Target, plasmid stabilization protein from Planctomycetia: MKPTTLHEDAEAELCQALEYYAGQRPGLDGEFRREFEEALKRIRENPLTYAVEDDDGVRYCPLRRFPYTLVYVDLNDCVWVAAMAHQHRRPRYWAIRRPSV
Starting binder, a nanobody: QVQLQESGGGSVQAGGSLRLSCVASGSGVSISFADWYRQAPGKQRELVAGILSTGATSYGDFVKGRFTISRDNAKNTVYLQMDSLKPEDTAVYYCAAWVRLSRGGLPLYWGHGTQVTVSS

Every structure here is computed, and so is every effect on binding: treat them as a model's reasonable guesses, not as laboratory measurements. Residues are numbered sequentially along each chain.

## S to T at position 53, A to R at position 56

What happens when the second binding loop, CDR2, of the starting design takes both of these mutations?

The pair comes out ahead in the prediction, and both mutations carry forward into the reference. The starting design has no confidently placed complex, so its old contacts can't be described. In the new one, the binder's R56 lies against the target's E19 and A22 and forms a salt bridge with E19, while T53 only grazes E11. A positive side chain plausibly suits the acidic E19, though the two mutations aren't separated.

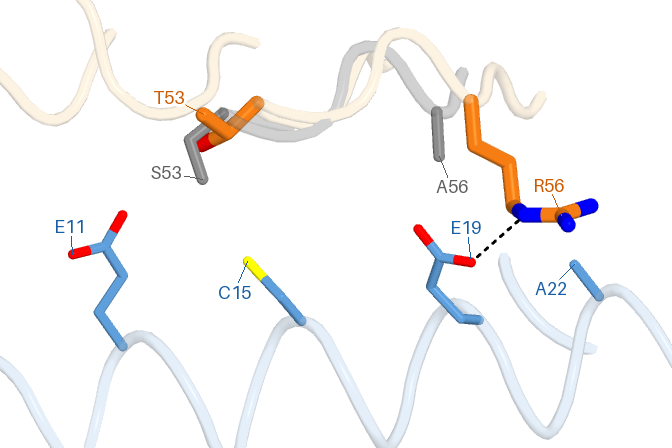
The mutations A to R at position 56 and S to T at position 53, old side chains gray and new ones orange, with target residues E11, C15, E19 and A22 in blue. Dashes in these pictures mark polar contacts in a single prediction; only those that persist from model to model count as bonds in the text.

## G to R at position 50, R to I at position 100

One mutation sits in CDR2, the other in the third loop, CDR3. Does exchanging a glycine for an arginine, and an arginine for an isoleucine, help?

This design is far less likely to bind, by the model, so the reference stays put. There, the binder's G50 lightly touches the target's R33, and R100 forms salt bridges with E8 and E11. The variant has no reliable predicted placement, so its new contacts are unknown. Uncharged I100 can't form those salt bridges, which probably hurts, but R50 may share the blame.

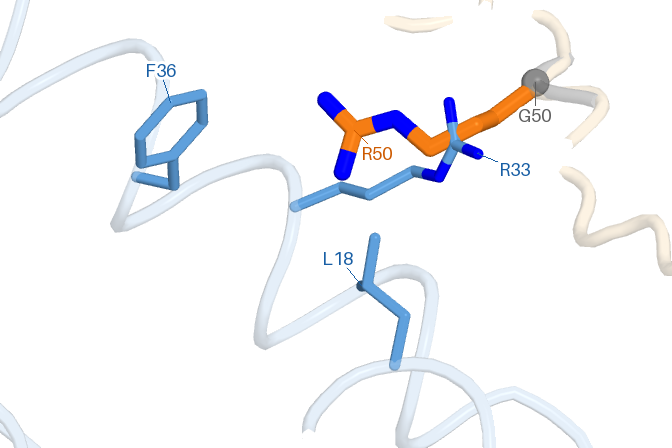
The mutation G to R at position 50, laid onto the earlier design's pose, with target residues L18, R33 and F36.

## F to W at position 33, G to E at position 104

Would a larger aromatic ring in CDR1, the first loop, and an acidic side chain in CDR3 improve the reference?

Computed binding goes down sharply, and neither mutation is kept. In the reference, the binder's F33 packs against the target's E11 and L14, and G104 makes slight contact with S100. The model can't place the variant with confidence. Tryptophan is bulkier than phenylalanine and may not fit the same space, but the accompanying change at 104 leaves that unproven.

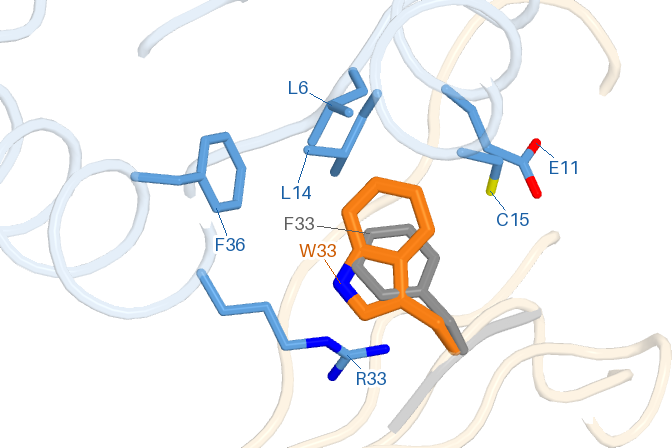
The mutation F to W at position 33, laid onto the earlier design's pose, with target residues L6, E11, L14, C15, R33 and F36.

## G to Q at position 104, L to G at position 108

Both mutations are in CDR3: one adds a side chain, the other removes one. How does the design fare?

The combination is predicted to be strongly deleterious, and the reference is unchanged. It has G104 close to the target's S100 and L108 joined to T4 by an H-bond between the two backbones. No trustworthy complex emerges for the variant. Glycine at 108 is more flexible than leucine, which may loosen this stretch, but Q104 could matter just as much.

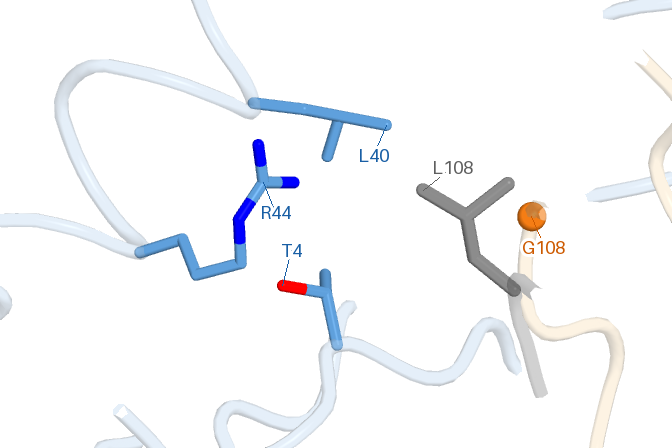
The mutation L to G at position 108, with target residues T4, L40 and R44.

## G to W at position 50, P to N at position 107

Can CDR2 accommodate a large aromatic residue at 50 while CDR3 swaps a proline for a polar asparagine?

Predicted binding is much weaker, so both mutations are dropped. The binder's G50 and P107 each make only light contact in the reference, the first with the target's R33, the second with T4 and T5. The altered design gets no dependable pose. Tryptophan's bulk may crowd the place where glycine fits, though N107 can't be cleared.

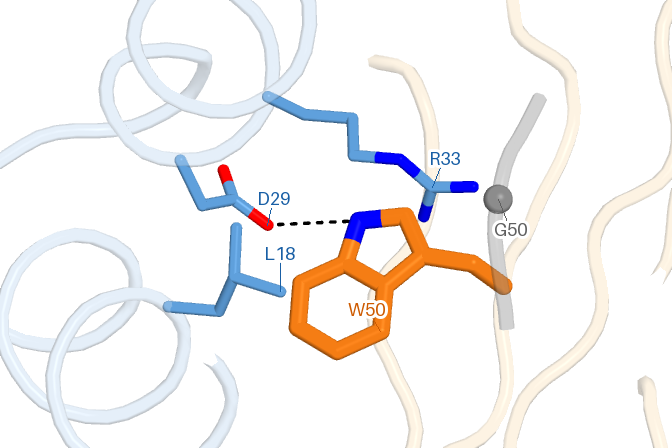
The mutation G to W at position 50, with target residues L18, D29 and R33.

## D to Y at position 35, I to V at position 51

What if CDR1 trades an acid for an aromatic residue, and CDR2 trades isoleucine for the slightly smaller valine?

The design falls far behind in the prediction, leaving the reference as it was. There, the binder's D35 forms a salt bridge with the target's R33, which I51 also lightly touches. Y35 can't keep the salt bridge, but with no confident placement for the variant, the contacts don't show whether that loss or the change at 51 matters more.

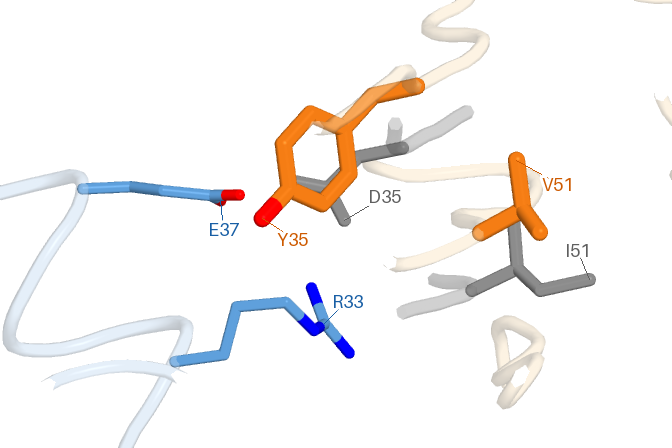
The mutations D to Y at position 35 and I to V at position 51, with target residues R33 and E37.

## P to T at position 107

Here a single CDR3 residue changes. Is proline at this position replaceable by threonine?

Not in this reference: the mutation is predicted to be highly deleterious and isn't carried forward. P107 makes only slight contact with the target's T4 and T5, and the variant's own contacts can't be read because its pose is unreliable. Such light contacts don't explain so large a drop.

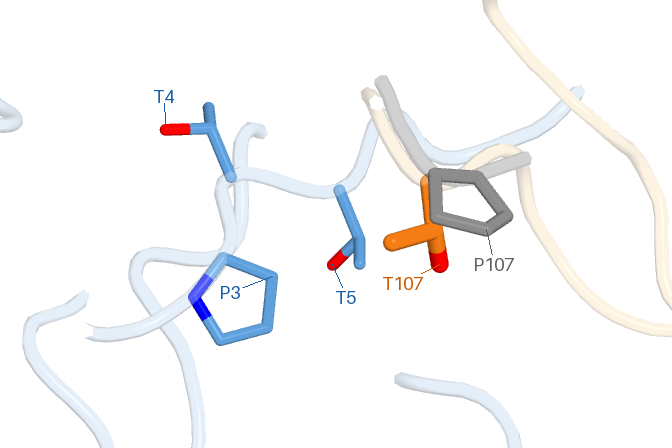
The mutation P to T at position 107, with target residues P3, T4 and T5.

## S to A at position 32

This mutation removes one hydroxyl group from CDR1. Does the design miss it?

By the model, it is far less likely to bind, and S32 stays. In the reference, S32 makes an H-bond to the target's E11, which alanine's side chain can't do. That is a real cost, yet one lost H-bond seems too little to account for the size of the fall, and the variant has no confident pose to clarify it.

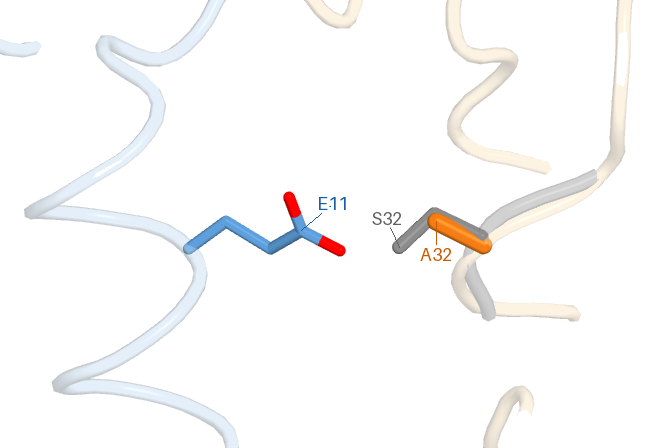
The mutation S to A at position 32, laid onto the earlier design's pose, with target residue E11.

## D to Y at position 35, L to S at position 106

The 35 mutation returns, now paired with a CDR3 change from greasy leucine to small, polar serine. What does this pairing do?

Computed binding goes up by a large margin, and both mutations join the reference. At 35, a salt bridge with the target's R33 gives way to packing of Y35 against the same residue. At 106, leucine's packing on L6 and E11 and its backbone H-bond to T5 disappear; S106 keeps the backbone-to-backbone H-bond with L6 and gains one to E11. Elsewhere, S32 and R100 now pack on E11 and T54 on E19, while W98 loses its packing on T5. The polar serine plausibly suits charged E11, but the pair shares the credit.

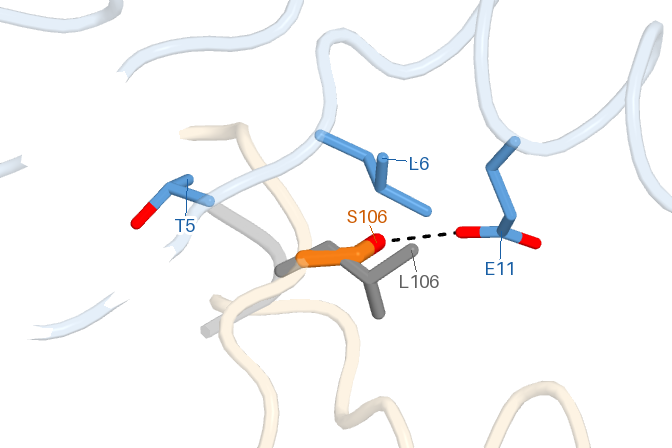
The mutation L to S at position 106, with target residues T5, L6 and E11.

## L to F at position 108

Is a bigger, aromatic side chain welcome at this CDR3 position?

It comes out behind in the prediction, so L108 remains. The reference's backbone-to-backbone H-bond between L108 and the target's T4 is gone, and F108 merely brushes T4. Nearby, the binder's G105 also loses its backbone H-bond to S100. Phenylalanine's extra bulk may push this part of the loop out of position.

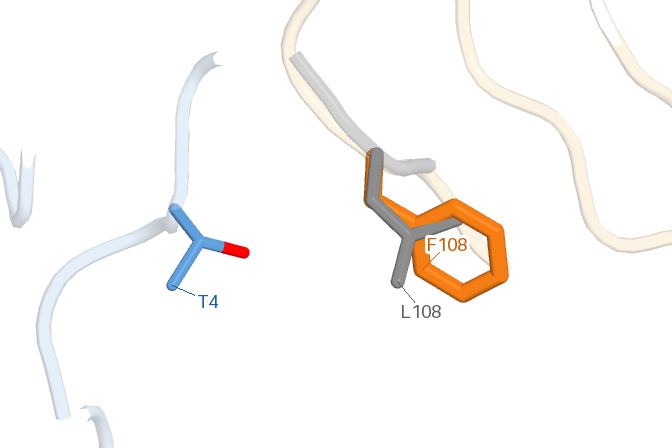
The mutation L to F at position 108, with target residue T4.

## S to A at position 32, with Y35 and S106 in place

The earlier serine-to-alanine mutation is tried again in the changed reference. Is the answer the same?

No: this time predicted binding is stronger, and A32 is carried forward. The H-bond from S32 to the target's E11 is lost again, but A32 still packs on E11. Perhaps the loss is easier to bear because S106 now makes an H-bond to E11 too. The same mutation can be judged differently when its neighbors differ.

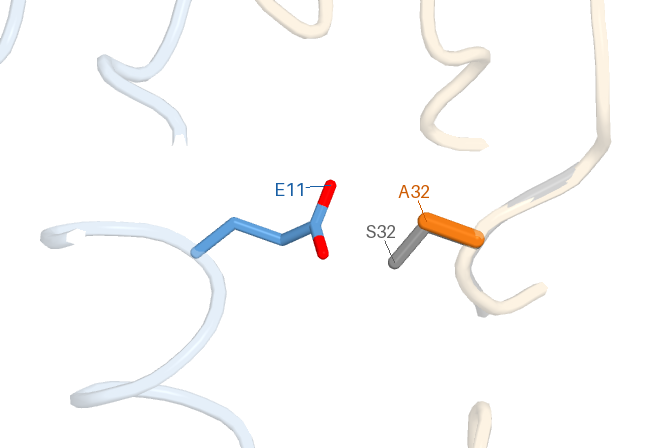
The mutation S to A at position 32, with target residue E11.

## Y to D at position 35, T to S at position 54

Suppose CDR1 regains its original acid while CDR2 loses a methyl group. Does the design hold up?

It is much less likely to bind, by the model, and the reference keeps Y35 and T54. D35 still packs on the target's R33 and even regains a salt bridge with it, but now sits near E37, another negative charge. S54 keeps the H-bond to E19 but not the packing, and the binder's L52 loses its packing on C15. Repulsion from E37 may offset the salt bridge, though the two mutations can't be untangled.

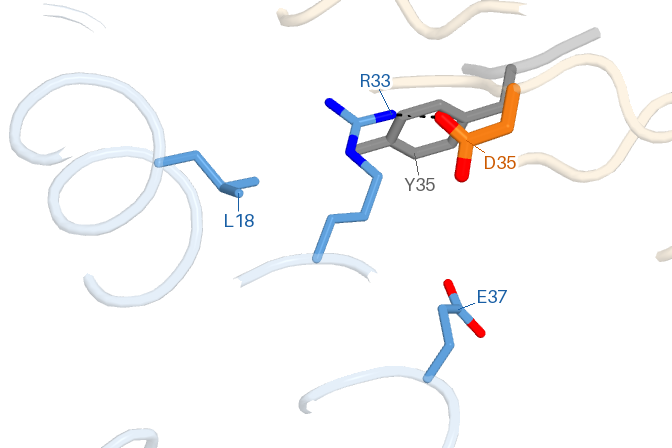
The mutation Y to D at position 35, with target residues L18, R33 and E37.

## F to W at position 33, R to T at position 100

Tryptophan is tried again in CDR1, this time alongside an uncharged threonine in CDR3. Can the improved reference absorb both?

The double mutation is predicted to be severely deleterious, so neither change stays. In the reference, F33 packs on the target's E11 and L14, and R100 both packs on E11 and forms a salt bridge with it. The variant's placement is too uncertain to read. Threonine has no charge to pair with E11, a likely loss, but W33 may contribute as well.

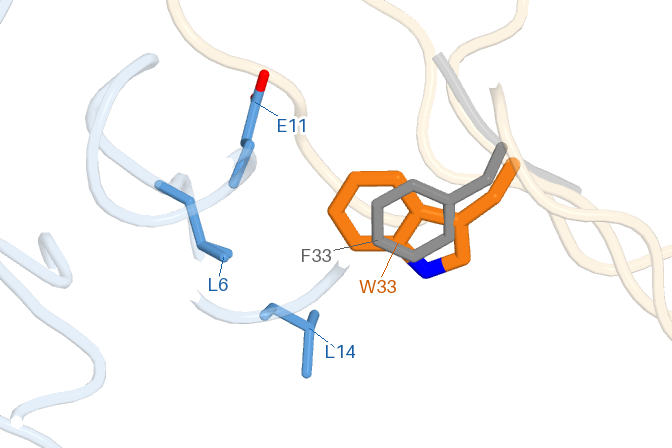
The mutation F to W at position 33, with target residues L6, E11 and L14.

## L to I at position 52, P to T at position 107

CDR2 exchanges one greasy side chain for another of equal size but different shape, while threonine returns at 107. What is the result?

The design comes out ahead in the prediction, and both mutations enter the reference. I52 keeps L52's packing on the target's L18 and E19 but gives up C15. P107's packing on T5 becomes T107's light touch on P3, T4 and T5, and F33 gains packing on L18. Isoleucine preserves the greasy character facing L18, which may help, but the gain can't be assigned to either mutation.

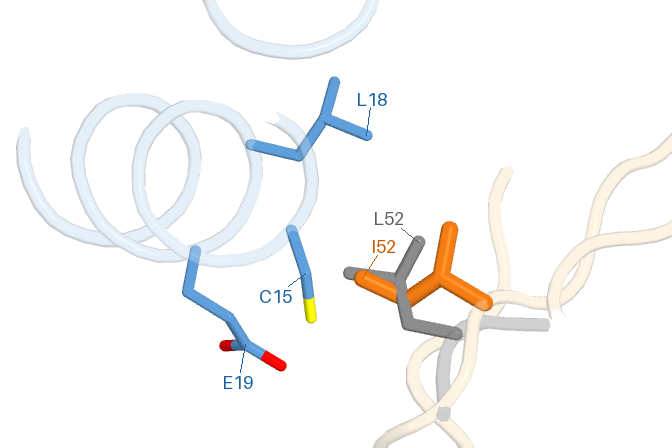
The mutation L to I at position 52, with target residues C15, L18 and E19.

## S to L at position 106

What if only the serine in CDR3 reverts to the original leucine?

Computed binding drops steeply, and S106 stays. It has a backbone-to-backbone H-bond with the target's L6 and an H-bond to E11 in the reference; the variant can't be placed confidently. Leucine's side chain can't form H-bonds, so losing a polar partner for E11 is a likely part of the problem.

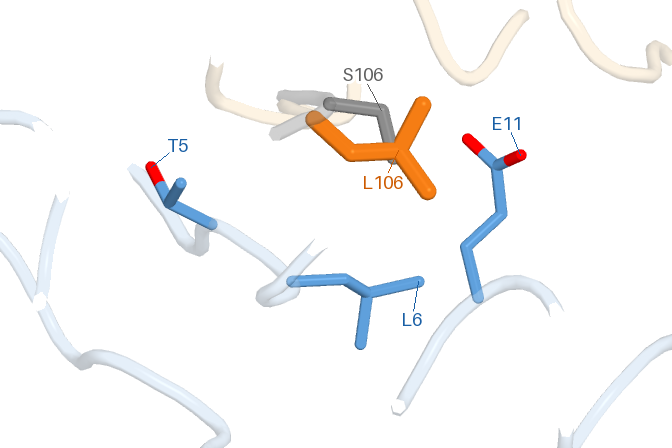
The mutation S to L at position 106, laid onto the earlier design's pose, with target residues T5, L6 and E11.

## Y to R at position 35, T to S at position 107

Does a long, positive side chain work in CDR1, with a smaller polar residue in CDR3?

Predicted binding is far weaker, and the reference stands. The whole binder shifts: R35 leaves the target's R33, packing on L18 and making an H-bond to its backbone, while S107 has no lasting contact. I52 trades L18 for C15, the binder's Y37 trades an H-bond to E37 for one to D29, S58 gains one to E19, and L47 loses its packing on R33. Like charges on R35 and R33 may disfavor the old arrangement, but S107 changes too.

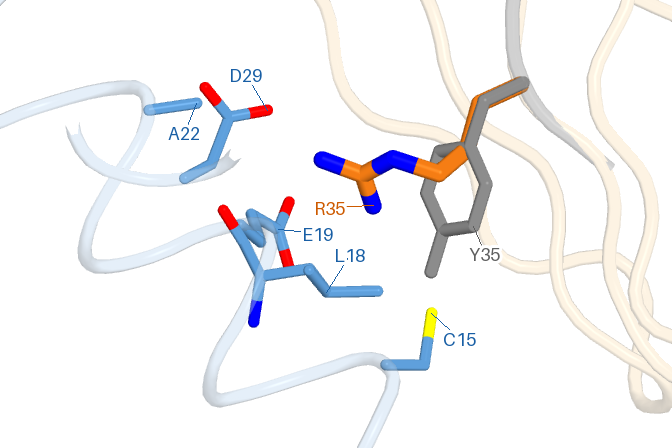
The mutation Y to R at position 35, with the old binder laid onto the new pose and target residues C15, L18, E19, A22 and D29.

## Which design leads overall?

The best is the one completed by I52 and T107, which also carries T53, R56, Y35, S106 and A32. It is predicted to bind far better than the starting design.

Final binder: QVQLQESGGGSVQAGGSLRLSCVASGSGVSIAFAYWYRQAPGKQRELVAGIITTGRTSYGDFVKGRFTISRDNAKNTVYLQMDSLKPEDTAVYYCAAWVRLSRGGSTLYWGHGTQVTVSS

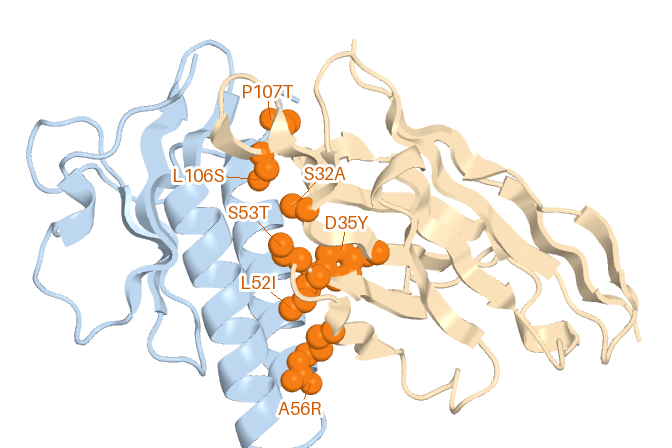
The whole final complex, target pale blue and binder pale orange, with the side chains that differ from the start as orange spheres.

## What does this target want from a binder?

The predictions favor matching the target's acids. R56 faces E19 and R100 faces E11, both through salt bridges; both uncharged replacements at 100 fare badly, though always with a partner mutation. S106 also serves E11, and its reversion to leucine, tested alone, is strongly disfavored.

At 35, an aromatic tyrosine against R33 is favored over aspartate or arginine in the later designs, though every test there includes a second mutation. Greasy residues suit 33 and 52: F33 packs on E11, L14, C15 and L18, and I52 on L18 and E19. W98 adds packing on T4, L6, F36 and L40, but is never varied.

Along the target's strand and tail, backbone H-bonds matter: S106 with L6, L108 with T4, and R103 and G104 to S100. Keep leucine at 108, where phenylalanine alone does worse.

Be wary of bulk at 50 and 104 and of tryptophan at 33, with the caution that none is tested alone. Finally, judge 32 and 107 in context: alanine at 32 goes from harmful to helpful as the reference changes, and threonine at 107 fails alone early but sits in the best design.